# Editing a nanobody against a bacterial toxin

The target is a bacterial toxin, possibly a single domain of it: MPRFHLTRAAADDLTAIFLEGIEQFGLPQADAYHEGLSAIFAFLADYPHAARLREEISPPVRVHPYKAHLVIYDVGNEGEVIILRVRHGREDWTSSNYDG

The starting nanobody is: QVQLQESGGGLVQPGGSLRLSCAASGFTFGTLYSSWVRQAPGEGREWVSVIFGADGATYYVDSVKGRFTIARDNVKNTLYLLMDSLKSDDTAVYYCAKRDMGSSAGSALYWGQGTQVTVSS

Folding the sequences together gives this model.
Amino acid sequence: MPRFHLTRAAADDLTAIFLEGIEQFGLPQADAYHEGLSAIFAFLADYPHAARLREEISPPVRVHPYKAHLVIYDVGNEGEVIILRVRHGREDWTSSNYDG
Amino acid sequence: QVQLQESGGGLVQPGGSLRLSCAASGFTFGTLYSSWVRQAPGEGREWVSVIFGADGATYYVDSVKGRFTIARDNVKNTLYLLMDSLKSDDTAVYYCAKRDMGSSAGSALYWGQGTQVTVSS
Repeated sequence: MPRFHLTRAAADDLTAIFLEGIEQFGLPQADAYHEGLSAIFAFLADYPHAARLREEISPPVRVHPYKAHLVIYDVGNEGEVIILRVRHGREDWTSSNYDG
Repeated sequence: QVQLQESGGGLVQPGGSLRLSCAASGFTFGTLYSSWVRQAPGEGREWVSVIFGADGATYYVDSVKGRFTIARDNVKNTLYLLMDSLKSDDTAVYYCAKRDMGSSAGSALYWGQGTQVTVSS
């Protein structure tokens, strides 16, 4: 089984994306997008180093795109994947603080 | 029984092209994600490319962007890796890997046996 965990902030991001998706595109499209995000989390859990560590960001994080959004994550000392945020790619997410 | 079988590898000169295929039985490529992974002699496995089932989104490791294309054919239940502009650094055993839903609420990662790609002048 892939091992990943969402921070509270990431879970809130997903809720916001889903609710906005329903409003803008309707429930079927919002469901498909949510399913795609769930699949990317499983992929990252299987390949935690798929995205390089971005040391230019403070604190350093890994970033993998999914369509219009970026999945911001870290890999813990035991190899677990921690999904920190899911932010729109046009946002200034590099100045955000992260906590687990 | 779930099975993945890769084919299409071989010996090719630098700059050449290959098309790898991965035939699946026991599941389809239309769920979760499917990927190509390679392992060069004496090295660990390196993720190469991924395609997501729900929407067909594709992503690649930086070293192969613009040269490799992942594709799937849900009618033939086959995953492809089209490799162009091959370099000696691409020499590896290439594996097809599929994450799919199990019969209970979990999911499992399945692997093929691999196909050898050798890029040599």

All structures and binding effects described here are computed, and none has been measured.

## 1. Tyr33 to Ile and Val50 to Tyr

Following the edits Tyr33 to Ile in the CDR1 loop and Val50 to Tyr in CDR2, the nanobody is predicted to bind far more weakly than the starting design.

At the start, binder Tyr33 lies against target Ala42, Phe43, Asp46 and Tyr47 and hydrogen-bonds to Asp46, while binder Val50 touches target Phe43. The edited nanobody cannot be placed reliably, so any explanation is an inference: isoleucine cannot make that hydrogen bond, and a tyrosine at 50 may crowd Phe43. The starting design remains the current lead.

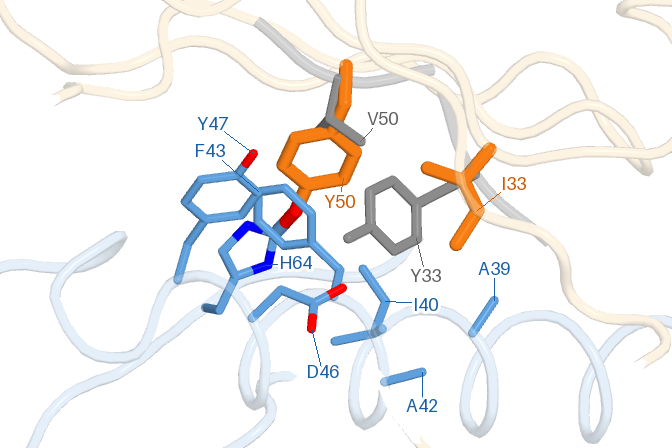
Tyr33 to Ile and Val50 to Tyr, with old side chains in gray, new ones in orange and target residues, including Phe43, Asp46 and Tyr47, in blue. These views use one predicted model apiece and draw its polar contacts as dashes; the text follows the consensus of the predictions, so the two can differ.

## 2. Ser34 to Ala and Phe52 to Ile

The predicted effect on affinity of Ser34 to Ala in CDR1 and Phe52 to Ile in CDR2 is beneficial.

Binder Phe52 rests on target Ala39, Ile40 and Phe43, a hydrophobic patch on a helix. Ile52 keeps Ala39 and Ile40 but trades Phe43 for target Tyr66, and binder Tyr59 now reaches Ile40 too. The smaller, branched side chain may let the surfaces fit more closely. Position 34 makes no consistent target contact in either form, though an indirect contribution is possible. Both edits go into the current lead.

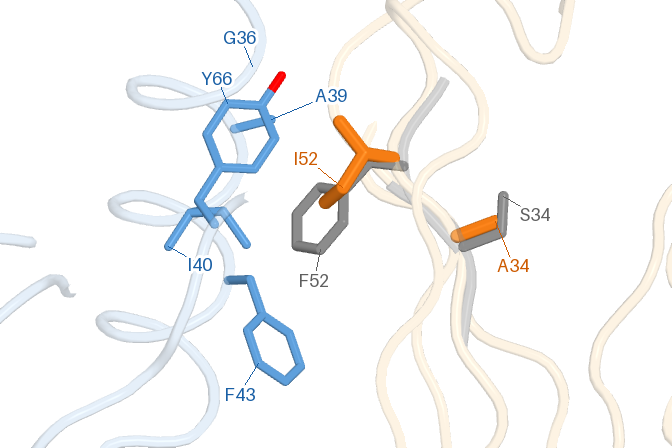
Phe52 to Ile and Ser34 to Ala, with target Ala39, Ile40, Phe43 and Tyr66.

## 3. Val50 to Ile and Ala54 to Ser

The design with Val50 to Ile and Ala54 to Ser, both in CDR2, is expected to bind more tightly than the current lead.

Binder Ala54 only grazes target Ala32, Glu35 and Gly36. Serine adds a hydroxyl, settles against Ala32 and hydrogen-bonds to the backbone of Ala32 and Gly36. Binder Ile50 stays on target Phe43, where its extra carbon may fill space better. Together these seem to outweigh the packing lost between binder Tyr33 and target Asp46 and Tyr47, and between binder Val37 and target Tyr47. Both edits are kept.

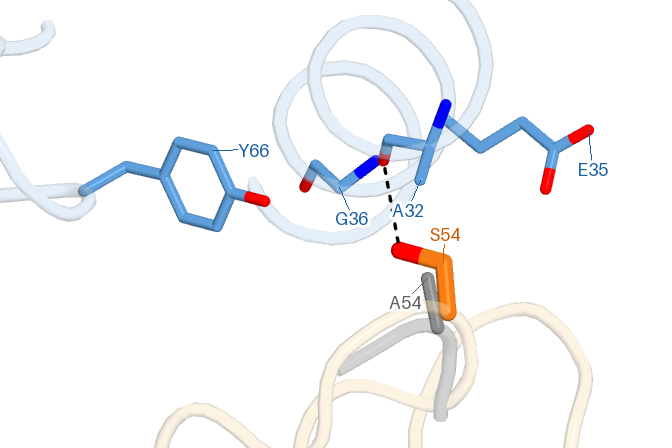
Ala54 to Ser, with target Ala32, Glu35, Gly36 and Tyr66.

## 4. Tyr59 to Phe and Arg99 to Leu

After Tyr59 to Phe in CDR2 and Arg99 to Leu in CDR3, modelled binding is much weaker than for the current lead.

Binder Tyr59 nestles among target Ile40, His64, Pro65 and Tyr66 and hydrogen-bonds to the backbone of Lys67. Binder Arg99 forms a salt bridge with target Asp46. The edits remove both the hydroxyl and the positive charge, and no dependable complex emerges. Either loss could be responsible, and neither edit is kept.

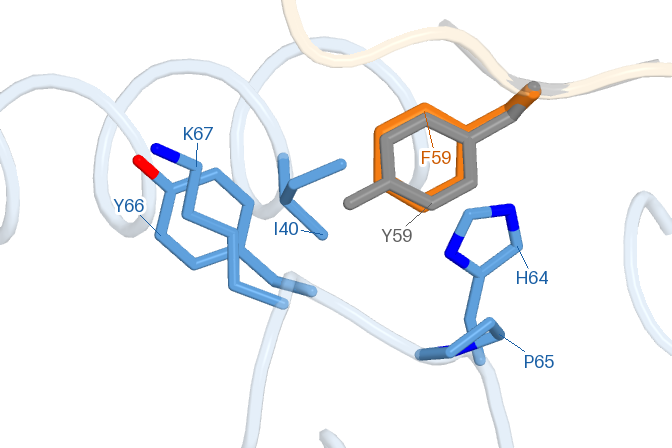
Tyr59 to Phe, overlaid on the earlier design's pose, with target Ile40, His64, Pro65, Tyr66 and Lys67.

## 5. Gly102 to Thr and Ala105 to Gly

For Gly102 to Thr and Ala105 to Gly, both in CDR3, the computed effect on affinity is favorable.

Neither position touches the target consistently before or after, so the contacts do not explain the gain. Glycine allows unusual backbone angles, and moving it along the loop might change the loop's preferred shape, but that is conjecture. This design becomes the current lead.

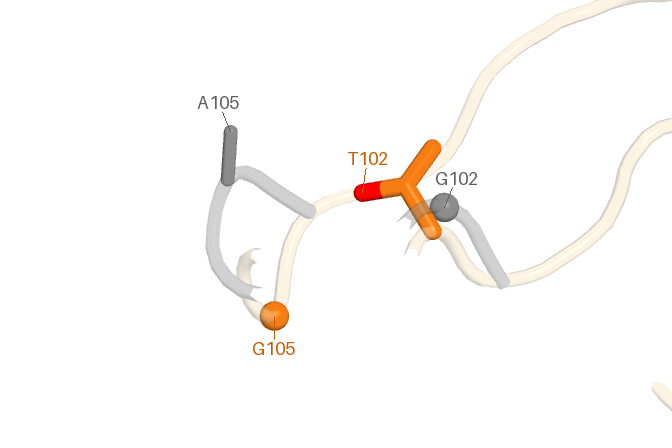
Gly102 to Thr and Ala105 to Gly, with the old binder overlaid on the new pose and no target residue near enough to draw.

## 6. Ala57 to Phe and Ser107 to Tyr

The design with Ala57 to Phe in CDR2 and Ser107 to Tyr in CDR3 is predicted to bind far less tightly than the current lead.

Binder Ala57 just brushes target Tyr66, as binder Ser107 does target Arg3. With aromatic rings at both sites, the nanobody has no clear placement, perhaps because one or both sites lack the room. Both edits are dropped.

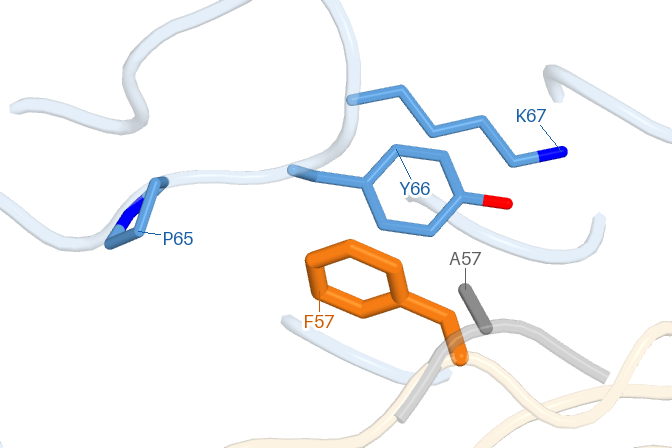
Ala57 to Phe, with target Pro65, Tyr66 and Lys67.

## 7. Tyr33 to Arg and Asp55 to Met

Following Tyr33 to Arg in CDR1 and Asp55 to Met in CDR2, the nanobody is expected to bind much more weakly.

In the current lead, Tyr33 leans on target Ala42 and Phe43 and hydrogen-bonds to Asp46. Binder Asp55 sits against target Tyr66 and Lys67, with a hydrogen bond to the first and a salt bridge to the second. Methionine lacks the carboxylate behind those bonds. Arginine could in principle pair with Asp46, but it gives up the aromatic ring, and no convincing complex appears. The current lead stands.

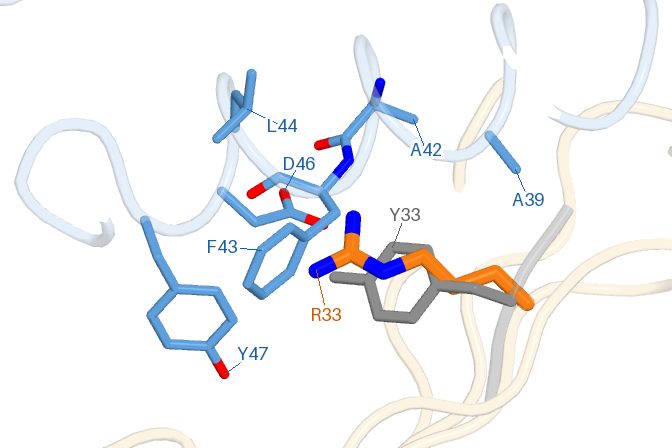
Tyr33 to Arg, overlaid on the earlier design's pose, with target Ala42, Phe43, Asp46 and Tyr47.

## 8. Tyr33 to Asp and Arg99 to Ser

The predicted effect on affinity of Tyr33 to Asp and Arg99 to Ser is strongly detrimental.

Both original side chains bond to target Asp46. Binder Arg99 also lies near the like charge of target Arg3, so serine might ease some repulsion, but at the cost of the salt bridge. Meanwhile, an aspartate at 33 would bring negative charge toward Asp46. The new geometry is uncertain, so this charge mismatch is only a plausible cause. The edits are discarded.

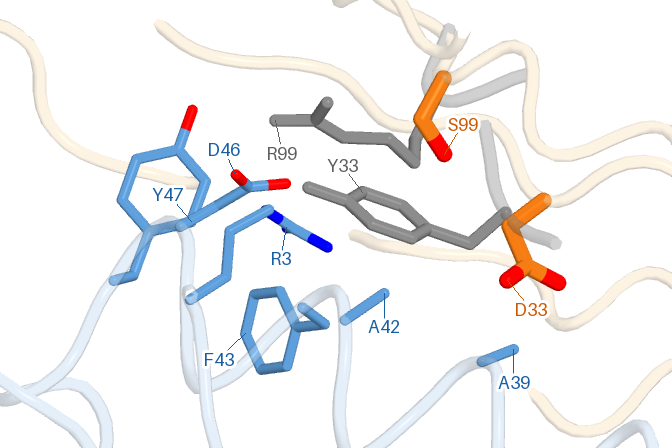
Tyr33 to Asp and Arg99 to Ser, overlaid on the earlier design's pose, with target Arg3, Ala42, Phe43 and Asp46.

## 9. Ile50 to Val and Ile52 to Phe

The design with Ile50 to Val and Ile52 to Phe, which restores two starting residues, is expected to bind far less tightly than the current lead.

Binder Val50 still meets target Phe43. Binder Phe52 keeps target Ala39 and Ile40 and regains Phe43, but gives up the isoleucine's contacts with Gly36 and Tyr66. Binder Ser54 loses its packing and backbone hydrogen bond with target Ala32.

Binder Tyr33 swaps packing against target Ala42 for Asp46 and Tyr47, and binder Ser35 hydrogen-bonds to that tyrosine, but these gains evidently fall short. One or both isoleucines probably help seat CDR2 along the target helix, and both stay.

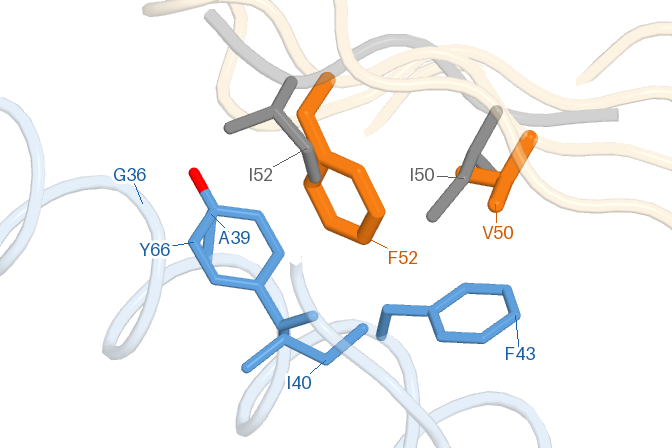
Ile50 to Val and Ile52 to Phe, with target Gly36, Ala39, Ile40, Phe43 and Tyr66.

## 10. Ile50 to Glu and Leu109 to His

With Ile50 to Glu in CDR2 and Leu109 to His in CDR3, computed binding becomes much weaker.

Binder Glu50 stays against target Phe43 and adds a hydrogen bond to His64. Binder Leu109 skims target Asp46, and His109 only skims Asp46 and Tyr47. Binder Tyr33, Val37 and Trp111 all gain contact with target Tyr47, yet Tyr33 leaves target Ala42 and binder Ser54 again lets go of target Ala32. Burying a charge beside a hydrophobic patch may cost more than the new bond repays. The current lead is unchanged.

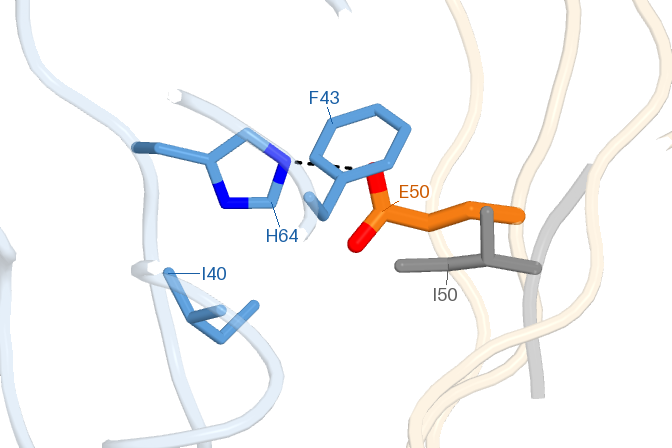
Ile50 to Glu, with target Ile40, Phe43 and His64.

## 11. Ile50 to Val and Asp55 to Gly

The modelled effect of Ile50 to Val and Asp55 to Gly is a large loss of affinity.

The nanobody shifts, and neither shortened residue holds a consistent contact: position 50 loses target Phe43, and position 55 loses target Tyr66 and Lys67. Binder Tyr33 and Ile52 also part from target Ala42 and Ala39 respectively, and binder Ser54 loses its bond to the backbone of target Ala32. The trimmed side chains probably help hold the wider interface in register. Neither edit is carried forward.

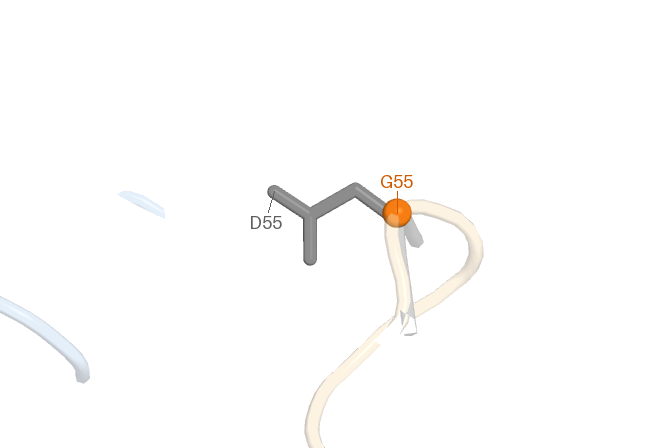
Asp55 to Gly, with the old binder overlaid on the new pose and no target residue near enough to draw.

## 12. Asp55 to Arg and Ser107 to Arg

The design with Asp55 to Arg and Ser107 to Arg is predicted to bind much less tightly than the current lead.

The first edit reverses the charge that pairs with target Lys67. The second puts a positive charge where serine lightly touches target Arg3. Repulsion at either site is a reasonable guess, although there is no trustworthy structure to check it against. Both edits are set aside.

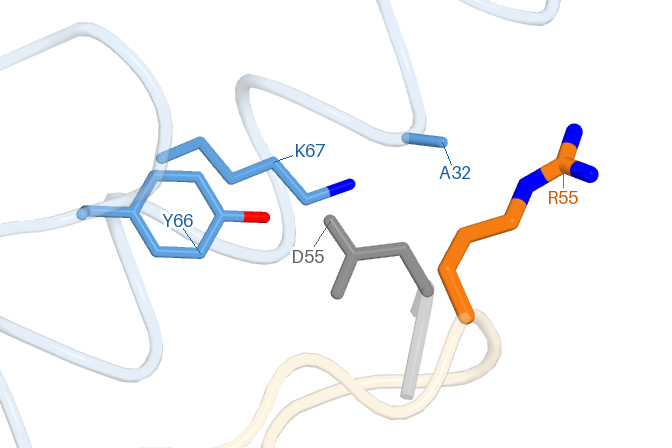
Asp55 to Arg, with target Ala32, Tyr66 and Lys67.

## 13. Asp55 to Trp and Tyr59 to Met

Following Asp55 to Trp and Tyr59 to Met, the nanobody is predicted to bind far more weakly.

Binder Asp55 and Tyr59 together hold the target stretch from His64 to Lys67. Tryptophan is bulky and cannot form the salt bridge, while methionine has neither tyrosine's ring nor its hydroxyl. The design finds no well-defined position, possibly because that whole grip is gone. The current lead stays.

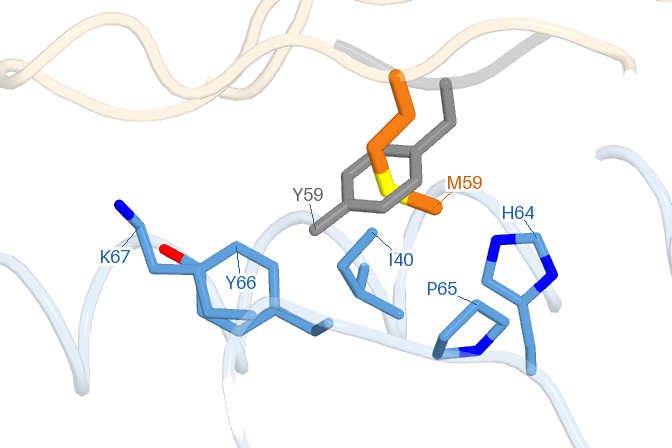
Tyr59 to Met, with target Ile40, His64, Pro65, Tyr66 and Lys67.

## 14. Tyr33 to Trp and Ile50 to Leu

For Tyr33 to Trp and Ile50 to Leu, the expected effect on affinity is severely detrimental.

Each edit keeps the chemical class of a residue that touches target Phe43, yet the complex can no longer be modelled with confidence. Tryptophan is larger and lacks the hydroxyl for target Asp46, and leucine branches at a different carbon from isoleucine. Exact shape seems to matter at one site or both. Neither edit is kept.

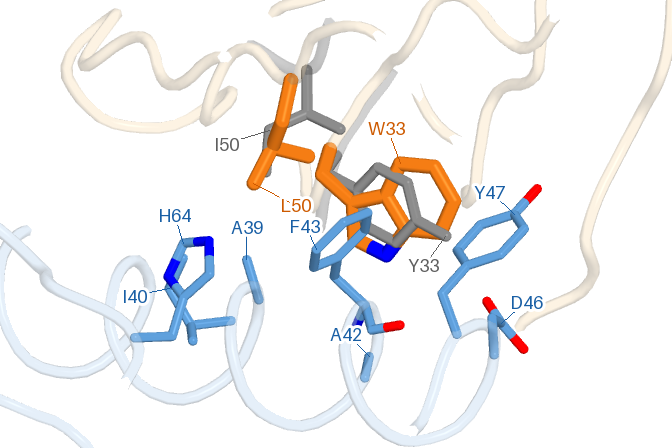
Tyr33 to Trp and Ile50 to Leu, with target Ile40, Ala42, Phe43 and Asp46.

## 15. Asp55 to Gly and Ala57 to Ile

The design with Asp55 to Gly and Ala57 to Ile is expected to hold the target far less tightly than the current lead does.

Binder Ile57 presses against target Tyr66 and Lys67, where alanine only brushes Tyr66, but binder Gly55 loses the aspartate's bonds to both. The nanobody moves, separating its Tyr33 from target Ala42 and its Ile52 from target Tyr66, and breaking the hydrogen bond from its Ser54 to target Ala32. Nearby hydrophobic contact appears to be a poor substitute for the aspartate. The edits are dropped.

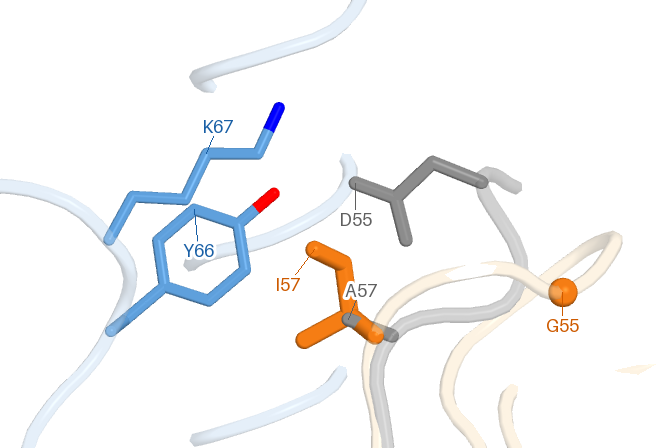
Asp55 to Gly and Ala57 to Ile, with the old binder overlaid on the new pose, beside target Tyr66 and Lys67.

## 16. Tyr33 to Asn and Asp55 to Asn

After Tyr33 to Asn and Asp55 to Asn, predicted binding is much weaker.

Asparagine can hydrogen-bond, but at 33 it has no ring for target Ala42 and Phe43 and may not reach Asp46. At 55 it keeps roughly the aspartate's shape without the charge for target Lys67. No reliable arrangement emerges, and the two effects cannot be separated. The current lead is retained.

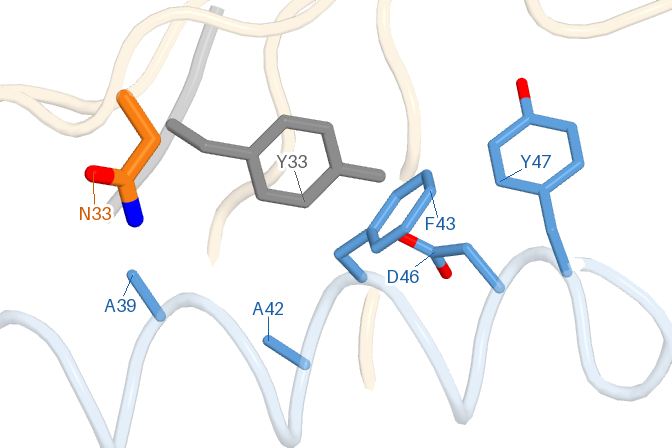
Tyr33 to Asn, overlaid on the earlier design's pose, with target Ala42, Phe43, Asp46 and Tyr47.

## 17. Ala57 to Leu and Arg99 to Leu

The computed effect on affinity of Ala57 to Leu and Arg99 to Leu is strongly unfavorable.

Leucine at 57 adds bulk beside target Tyr66, and leucine at 99 cannot form the salt bridge to target Asp46. The nanobody's placement is unclear, as in the other designs lacking Arg99. That points to the salt bridge, though crowding at 57 may contribute. Neither edit is adopted.

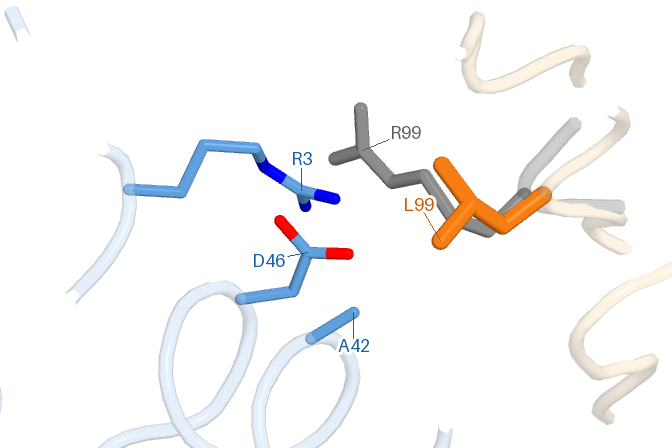
Arg99 to Leu, with target Arg3, Ala42 and Asp46.

## What this target wants from a binder

The best design overall is design 5, which is predicted to bind far better than the start and has a confidently modelled interface. It carries Ser34 to Ala, Val50 to Ile, Phe52 to Ile, Ala54 to Ser, Gly102 to Thr and Ala105 to Gly.

Its sequence is: QVQLQESGGGLVQPGGSLRLSCAASGFTFGTLYASWVRQAPGEGREWVSIIIGSDGATYYVDSVKGRFTIARDNVKNTLYLLMDSLKSDDTAVYYCAKRDMTSSGGSALYWGQGTQVTVSS

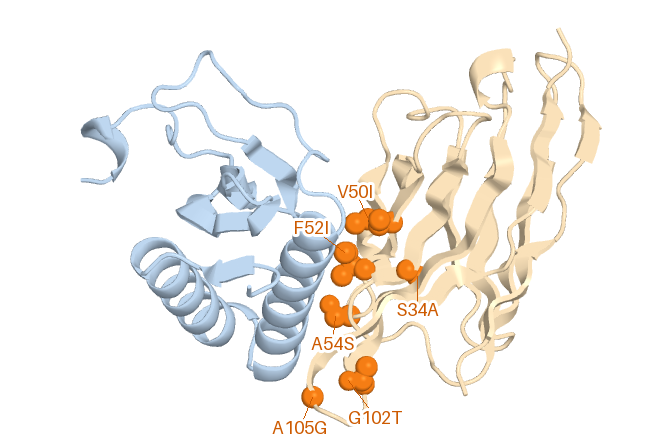
The final complex, with the target in pale blue, the binder in pale orange and side chains that differ from the start as orange spheres.

The predictions favor a closely fitted hydrophobic center. Binder Ile50 covers target Phe43, and binder Ile52 spans target Gly36, Ala39, Ile40 and Tyr66. The binder's unedited framework residue Trp47 lies against target Phe43, Tyr47 and Ala50.

Around that center, they favor matched polar partners: tyrosine at 33 and arginine at 99 for target Asp46, serine at 54 for the backbone of target Ala32 and Gly36, aspartate at 55 for target Tyr66 and Lys67, and tyrosine at 59 for the target stretch from His64 to Lys67.

They disfavor replacing binder Tyr33 or Tyr59, removing the charge at 55 or 99, putting charge or a different shape at 50, restoring the ring at 52, and adding bulk at 57 or 107. Because every edit comes paired with another, each preference is an inference, best supported at 33 and 55, where chemically varied replacements all accompany large predicted losses.